Changing a minibinder for a mosquito RING-type E3 ubiquitin transferase

Our target was a RING-type E3 ubiquitin transferase from the gambiae species complex, possibly just one domain of it.

The target sequence: MPTFLKCDLCDKFCLALGDNDQNRRHKASCISAQVQEIDKVFSRKKTCAICLEVVLEKNPPAERRFGILPKCKHTFCVSCIKTWRSTTEYPETLRKGCPICRVHSSFFFPCKVWAEDEREKKRQYAIYRSILKKIDCKRYNQGAGACPFGERCHFRHGRAAEVTICI

The starting binder: NQYRREMREMRANLRMNRHALEKYQAMLKGDSPEGRELRRIIRKLRRLIEELLAEIPPHPELEREDEELEREVDREWRRDVYGVQ

Computed backbone of the complex, before any changes:
């Protein structure tokens, strides 16, 4: 029987004696998971300025996401900011302004944790972009289609014959 | 190679997590039981991060590549947010 030691972070017996590389990978992954839980603790009381609900308490769970505006600190759930920016009755400059302070942000991005300052937003945006790069772009369609965003597209542009699938 | 890419990503993730934990520790105030427990967890995680970073050998080429990657992330952010470049 292989001997396994308990990881102090997750309490699972998953550290293999003598396999330092695997143990480091597990520990790094466990640290990231714990930090994500701490992110939620510091985000749990944030209220959307439009619907007035606590974002992380909304239902269904898929609604528990912030819509982050890069250039202001006002808090919105993703659903409310998406609806605001989709209103066709107003010019684009008004729709892309924050509903509260009118500061212009050309885009918003979804985030499961609150990010307030620019460094936090940049970190979460990078994570968001990395997640999207793992999802095949429907318009590019693995090389069979044309994506209007080209190299600026946030989704993966892999060709079927050239794509390496991670197992 | 793949191993070097994995070590670079691991180091970058550990450094991002270190920064987040430093911020959270500075945000904690008072001495409630929940605050003391969270402070203990953060201190433990920070110690483990430093231990892992010490075990991953520093390599000048990898550190230079990390700095270049950080600049690329910053350029992308500025381009998308402020429309520069």
């Amino acid at each position: 029987m292989p001997t396994f030691l308990k990881c102090d972070l997750c309490d699972k017996f998953c550290l293999a004696l003598g396999d330092n590389d695997q143990n480091r990978r597990h520990k790094a992954s466990c640290i990231s998971a714990q930090v994500q839980e701490i992110d939620k603790v510091f985000s749990r009381k944030k209220t959307c300025a439009i619907c007035l609900e606590v974002v992380l308490e909304k239902n269904p769970p898929a609604e528990r996401r912030f819509g982050i505006l890069p250039k202001c600190k006002h808090t919105f759930c993703v659903s409310c900011i998406k609806t605001w920016r989709s209103t066709t009755e107003y010019p684009e400059t008004l729709r892309k302004g924050c509903p509260i302070c009118r500061v212009h942000s050309s885009f918003f991005f979804p985030c499961k944790v609150w990010a307030e300052d620019e460094r936090e937003k940049k970190r979460q945006y990078a994570i968001y972009r990395s997640i999207l790069k793992k999802i095949d772009c429907k318009r590019y369609n693995q090389g069979a289609g044309a994506c209007p965003f080209g190299e600026r597209c946030h989704f993966r542009h892999g060709r079927a014959a050239e794509v390496t699938i991670c197992i | 190679n793949q191993y070097r890419r994995e070590m670079r990503e691991m180091r970058a993730n550990l450094r991002m997590n270190r920064h987040a934990l430093e911020k959270y520790q500075a945000m904690l105030k008072g001495d409630s039981p929940e605050g003391r427990e969270l402070r203990r967890i953060i201190r433990k995680l920070r110690r483990l991060i430093e231990e892992l970073l010490a075990e991953i050998p520093p390599h000048p080429e990898l550190e230079r590549e990390d700095e270049e990657l950080e600049r690329e992330v910053d350029r992308e952010w500025r381009r998308d947010v402020y429309g520069v470049q």

Every structure you will hear about was predicted, and every effect on binding was judged from those models rather than measured.

We began with K23→R/Y24→H, both in the binder's first helix. K23 had formed a salt bridge with target E120, while Y24 had rested on target I38 and F42 and hydrogen-bonded to D39. Predicted binding was stronger, and this mutant became the template. The histidine kept all the tyrosine's partners with a smaller ring, and the arginine paired with target D117 as well as E120. Arginine spreads its charge over a broad group, which may have suited two neighboring acids, although we cannot divide the credit between the changes.

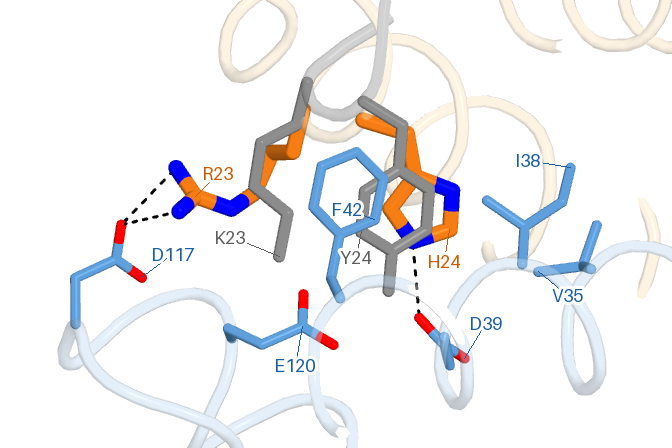
Y24→H and K23→R near target I38, D39, F42, D117 and E120, with old side chains in gray, new ones in orange and target residues in blue. The close-ups each come from a single predicted structure, whose polar contacts are dashed; the text follows the consensus of the predictions, so the two can differ.

Next came E6→L/E76→D. Each glutamate had paired with a target arginine, E6 in the first helix with R25 and E76 in the third with R129. The pair was predicted to be harmless but no help, so we kept the template. The leucine found no lasting partner, whereas the shorter aspartate still reached R129. That suggested the bridge to R25 was dispensable and that either acid could serve at 76.

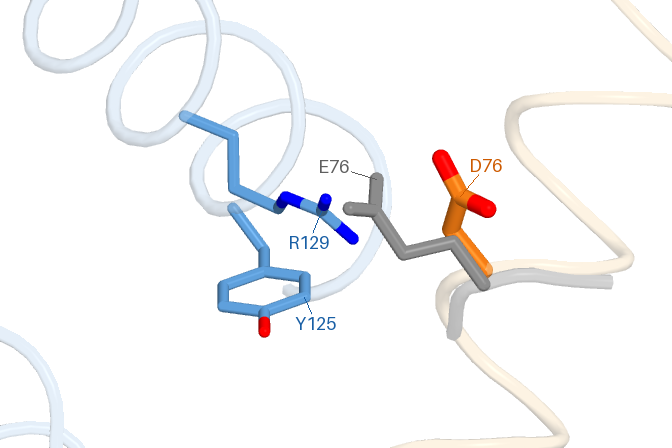
E76→D beside target Y125 and R129.

Then we had L28→F/K44→D. L28, in a binder loop, had leaned on target F42, and K44, in the second helix, had hydrogen-bonded to the backbone of target D8. Predicted binding stayed about the same, and so did the template. Phenylalanine took over the contact with F42, the aspartate held on to nothing, and binder R23 lost its bridge to D117. Apparently the larger ring added little, and neither lost polar contact was essential.

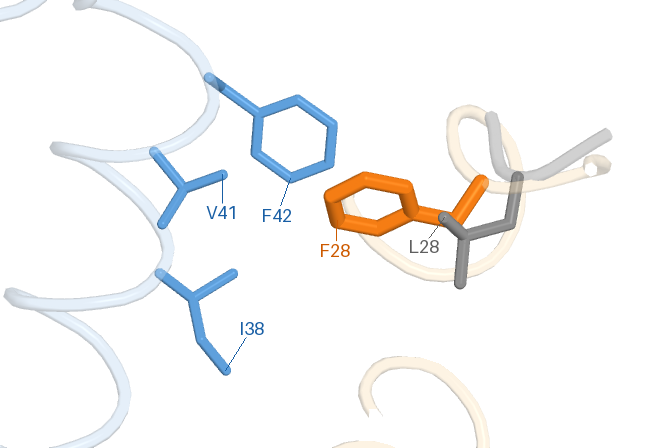
L28→F near target I38, V41 and F42.

Now consider N13→S/M27→K/D80→E. In the first helix, N13 had hydrogen-bonded to target S32 and M27 had touched target F42. In the third, D80 had lain against target F107 and Y125, with hydrogen bonds to S106 and Y125 and a salt bridge to R129. This combination was computed to be favorable, and we carried all three changes forward. Serine kept the bond to S32. Glutamate kept the packing and its backbone bond to S106, though not the side-chain bonds to Y125 and R129 in this model. Lysine still lay on F42 and added a bridge to target E120. A long carbon chain with a charged tip can serve both a ring and an acid, so lysine was a plausible source of the gain, but it was never tested alone.

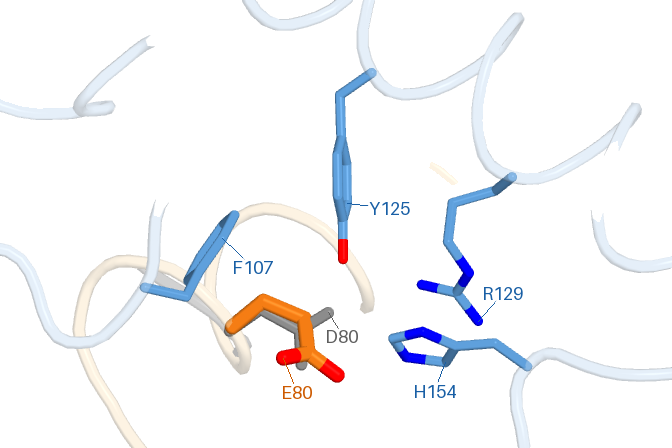
D80→E among target F107, Y125, R129 and H154.

From that template came L45→N/E80→Q. L45, in the second helix, had nestled against target L9, I31 and Q34, and E80 had contacted target S106, F107 and Y125. The prediction hardly moved, and neither change was kept. Asparagine touched only Q34, while glutamine retained S106 and F107. Binder N17 and K44 picked up contacts with target I31 and L9, perhaps making up for the missing leucine. A charge at 80 did not seem essential.

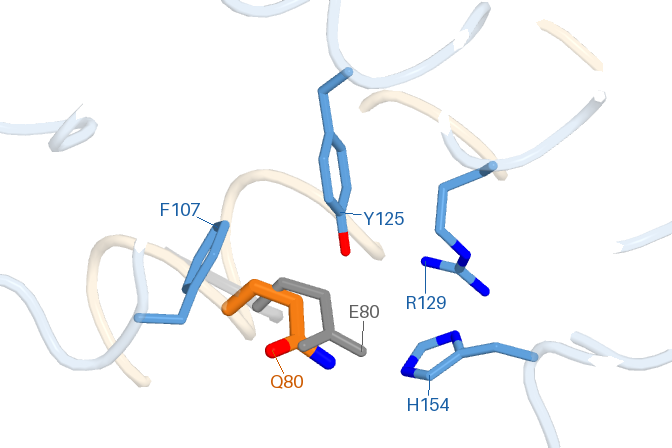
E80→Q with target F107, Y125, R129 and H154.

The following mutant was L21→W/D74→W. L21, in the first helix, had packed against target V35, and D74, in the third, had paired with target K122. Predicted binding was weaker, so the template stood. W21 made no stable contact, and W74 lay against K122 with no charge to offer it. Binder M16 and A20 also came away from target R123. The bulky rings may have shifted the binder, and the lost salt bridge may have added to the cost.

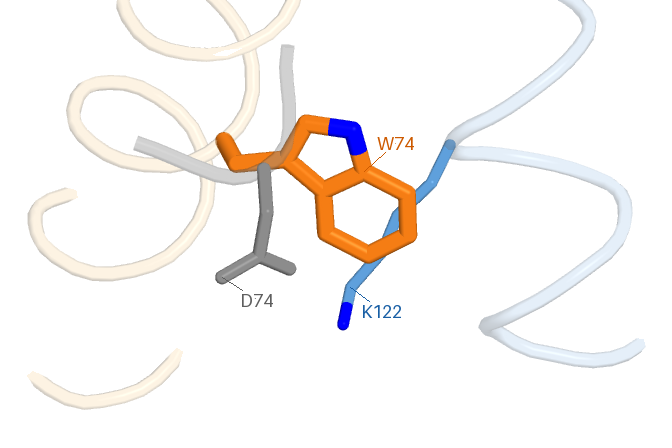
D74→W next to target K122.

In H19→Q/D74→E, the first-helix histidine had only grazed target R119, and the aspartate was again the partner of target K122. These changes were computed to be neutral, and we left them behind. Glutamine had no regular partner, and glutamate preserved the salt bridge. Position 19 seemed to contribute little, and K122 seemed able to accommodate an acid of either length.

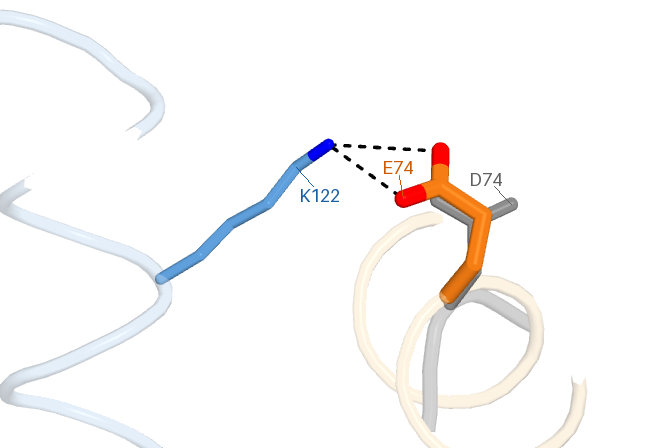
D74→E and target K122.

With R23→K/H24→Y, two starting residues returned. R23 had bridged target D117 and E120 and brushed R119, while H24 had contacted target I38, D39 and F42. The reversal was predicted to be harmful and was dropped. Tyrosine made the same contacts as histidine, but lysine reached only E120, and binder M16 and A20 lost target R123. This agreed with our first mutant in favoring the arginine and histidine pair, again without separating them.

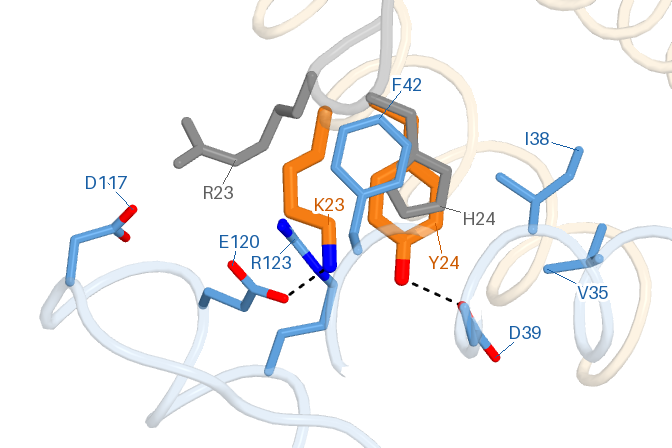
H24→Y and R23→K near target I38, D39, F42, D117, E120 and R123.

We then came to L45→F/E76→L. The leucine had sat against target L9, I31 and Q34, and the glutamate had bridged to target R129. The result was computed to be unfavorable, and the template held. Phenylalanine kept all the leucine's neighbors, but L76 made no lasting contact. Losing the acid opposite R129 was the visible cost, although a poorer fit of the ring at 45 could also have mattered.

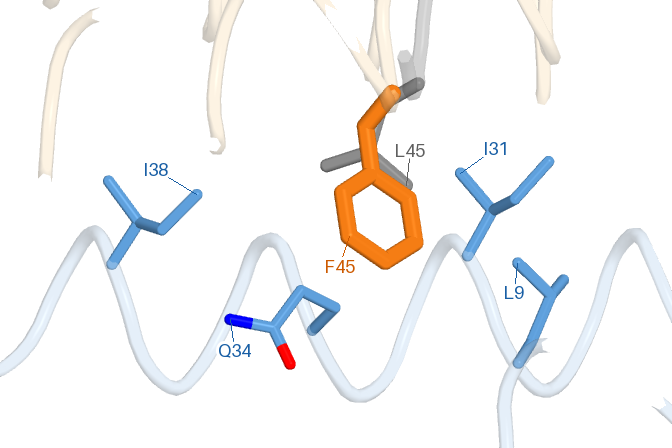
L45→F against target L9, I31, Q34 and I38.

Another mutant carried Y3→F/D74→R. Y3, near the start of the first helix, had hydrogen-bonded to target D21, and D74 had its bridge to target K122. Here predicted binding weakened, and we kept neither change. Phenylalanine still touched D21 but lacked the hydroxyl for a hydrogen bond. R74 had no stable partner, and several contacts along the third helix rearranged. Putting a positive charge opposite a lysine probably hurt, though the missing hydroxyl may have shared the blame.

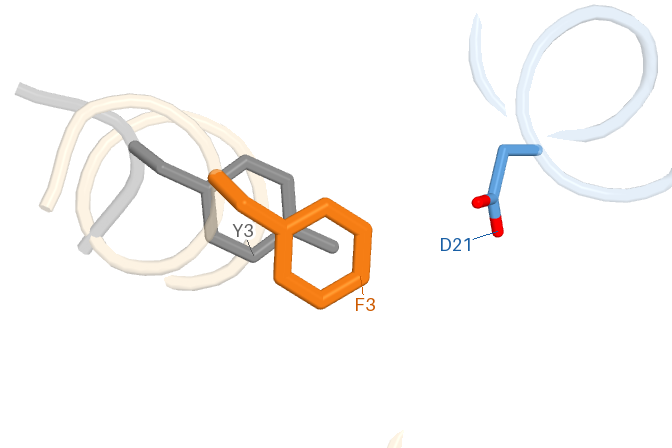
Y3→F beside target D21, with the old binder laid onto the new pose.

Take M10→E/E55→D next. M10, in the first helix, had covered target R24, R25 and A28, and E55, in the second, had formed a salt bridge with that same R24. Predicted binding was essentially unchanged, and the template remained. The shortened acid at 55 lost hold of R24, but the new glutamate at 10 paired with it. One bridge seemed to have stood in for the other.

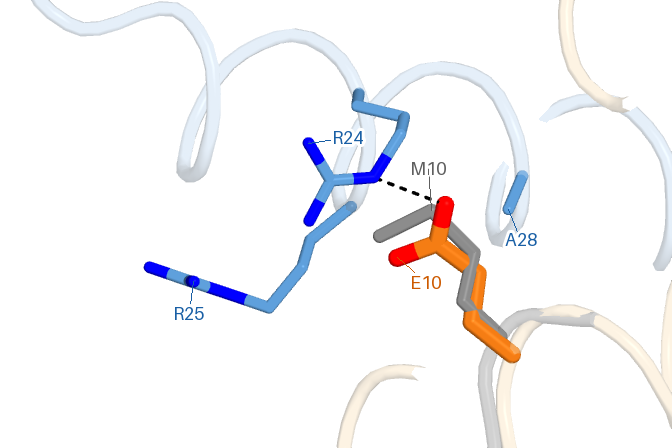
M10→E by target R24, R25 and A28.

Then came K27→S/K44→R/E76→Y. Binder K27 had engaged target F42 and E120, K44 had lightly touched target D8 and L9, and E76 had paired with target R129. Together these were predicted to be harmful, so they went no further. Serine scarcely reached F42 and lost E120, and R44 was as marginal as the lysine. Tyrosine settled against target F107 and Y125 instead of bridging to R129. The new aromatic packing apparently could not repay two lost salt bridges.

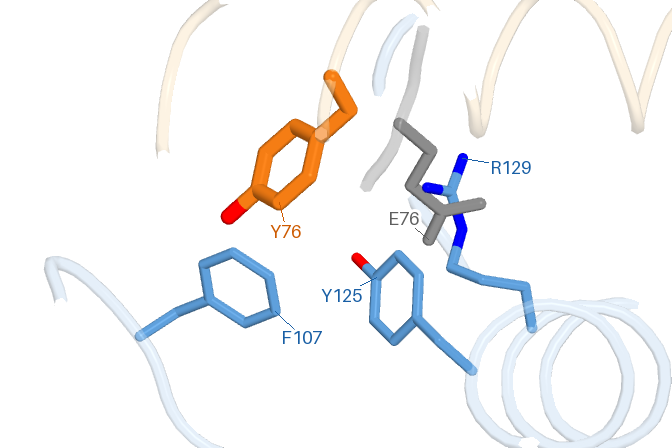
E76→Y near target F107, Y125 and R129, with the old binder laid onto the new pose.

In K27→N/L52→F, the binder's lysine again started out on target F42 and E120, while L52, in the second helix, had packed against the target's R24 and K27. Predicted binding fell, and the template stayed. Asparagine kept neither partner. Phenylalanine lay against target R24 and A28, and nearby, binder E55 lost its bridge to R24 and L45 lost target I31. A short residue at 27 had now accompanied weaker predictions twice, but the ring at 52 may also have disturbed its neighbors.

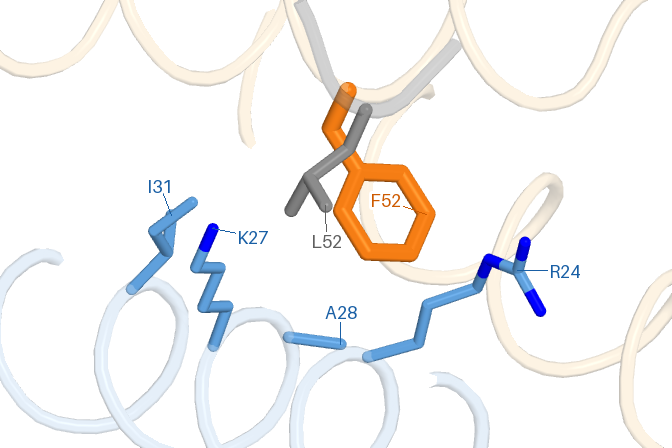
L52→F among target R24, K27, A28 and I31.

We moved on to P57→R/D74→E. P57, in the loop after the second helix, had made no consistent contact with the target, and D74 had paired with target K122. The pair was predicted to be helpful and gave us a new template. E74 kept the bridge, and R57 stayed clear of the target, so the contacts did not explain the gain. Since D74→E had appeared earlier in a neutral mutant, replacing the proline may have mattered, perhaps through the shape of the loop.

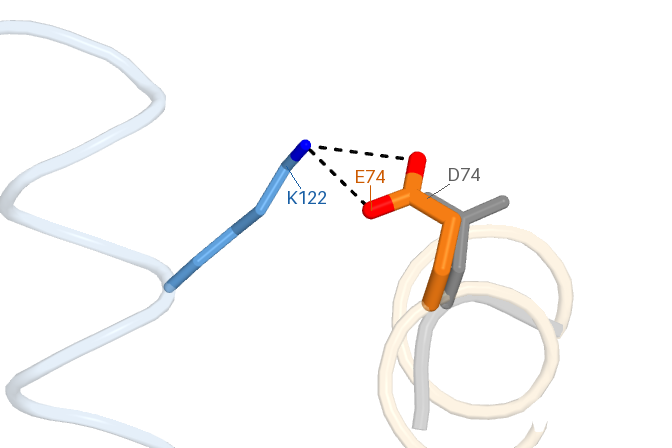
D74→E facing target K122.

On this template we tried N17→W/I49→M/W77→M. N17, in the first helix, had hydrogen-bonded to target S32 and touched V35, and I49, in the second, had rested on target I31. W77, in the third, had packed among target P70, E118, K121, K122 and Y125, with a hydrogen bond to E118. Predicted binding was far weaker, and the changes were discarded. M49 kept I31. W17 spread over target A28, I31, S32 and V35, but both its own position and binder S13 lost their hydrogen bonds to S32. M77 retained only K122 and Y125. Methionine has neither tryptophan's broad face nor its hydrogen-bond donor, so the partly emptied site was a likely cause, along with the disruption around S32.

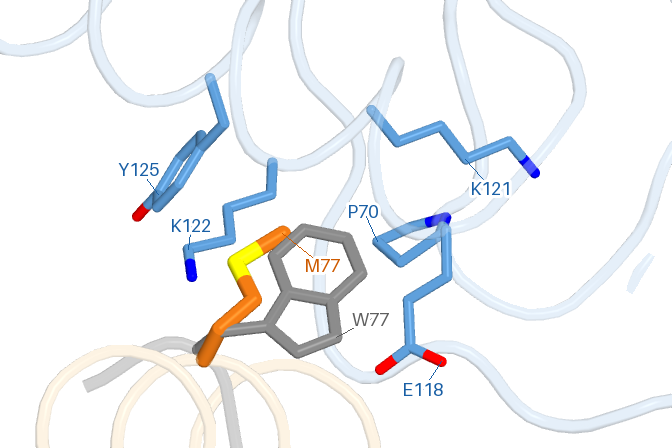
W77→M amid target P70, E118, K121, K122 and Y125.

The best design overall was therefore the template carrying N13→S/K23→R/Y24→H/M27→K/P57→R/D74→E/D80→E. Its predicted binding was far stronger than that of the starting binder, and its interface was modelled with confidence.

Its sequence: NQYRREMREMRASLRMNRHALERHQAKLKGDSPEGRELRRIIRKLRRLIEELLAEIRPHPELEREDEELEREVEREWRREVYGVQ

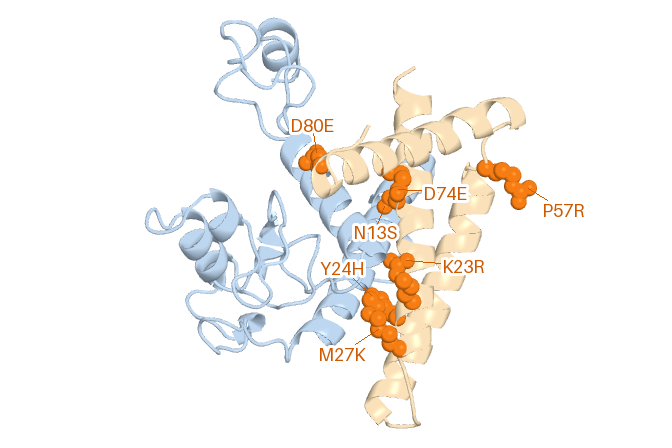
The whole final complex, with the target in pale blue, the binder in pale orange and the side chains that differ from the start as orange spheres.

So what did this target want? Along its helix from R24 to F42, the predictions favored moderately sized nonpolar side chains at binder positions 10, 14, 21, 45, 49 and 52, though 10 and 45 tolerated polar replacements. Small hydrogen-bonding residues at 13 and 17 served target S32. Near target F42 and E120, the favored set was arginine at 23, histidine at 24 and lysine at 27. On the third helix, the models favored tryptophan at 77, with V81 and Y82 beside it on target K71, and acids at 74 and 76 facing target K122 and R129. Glutamate at 80 lay on target F107 and Y125 and, in the best design, also reached R129.

The things to avoid were all seen in combinations, so take them as cautions. The predictions went against mutants that removed the acid at 74 or 76, shortened the side chain at 27, replaced W77, or put large rings at 17, 21, 45 or 52. Above all, they favored keeping the broad tryptophan contact and the matched charges around it.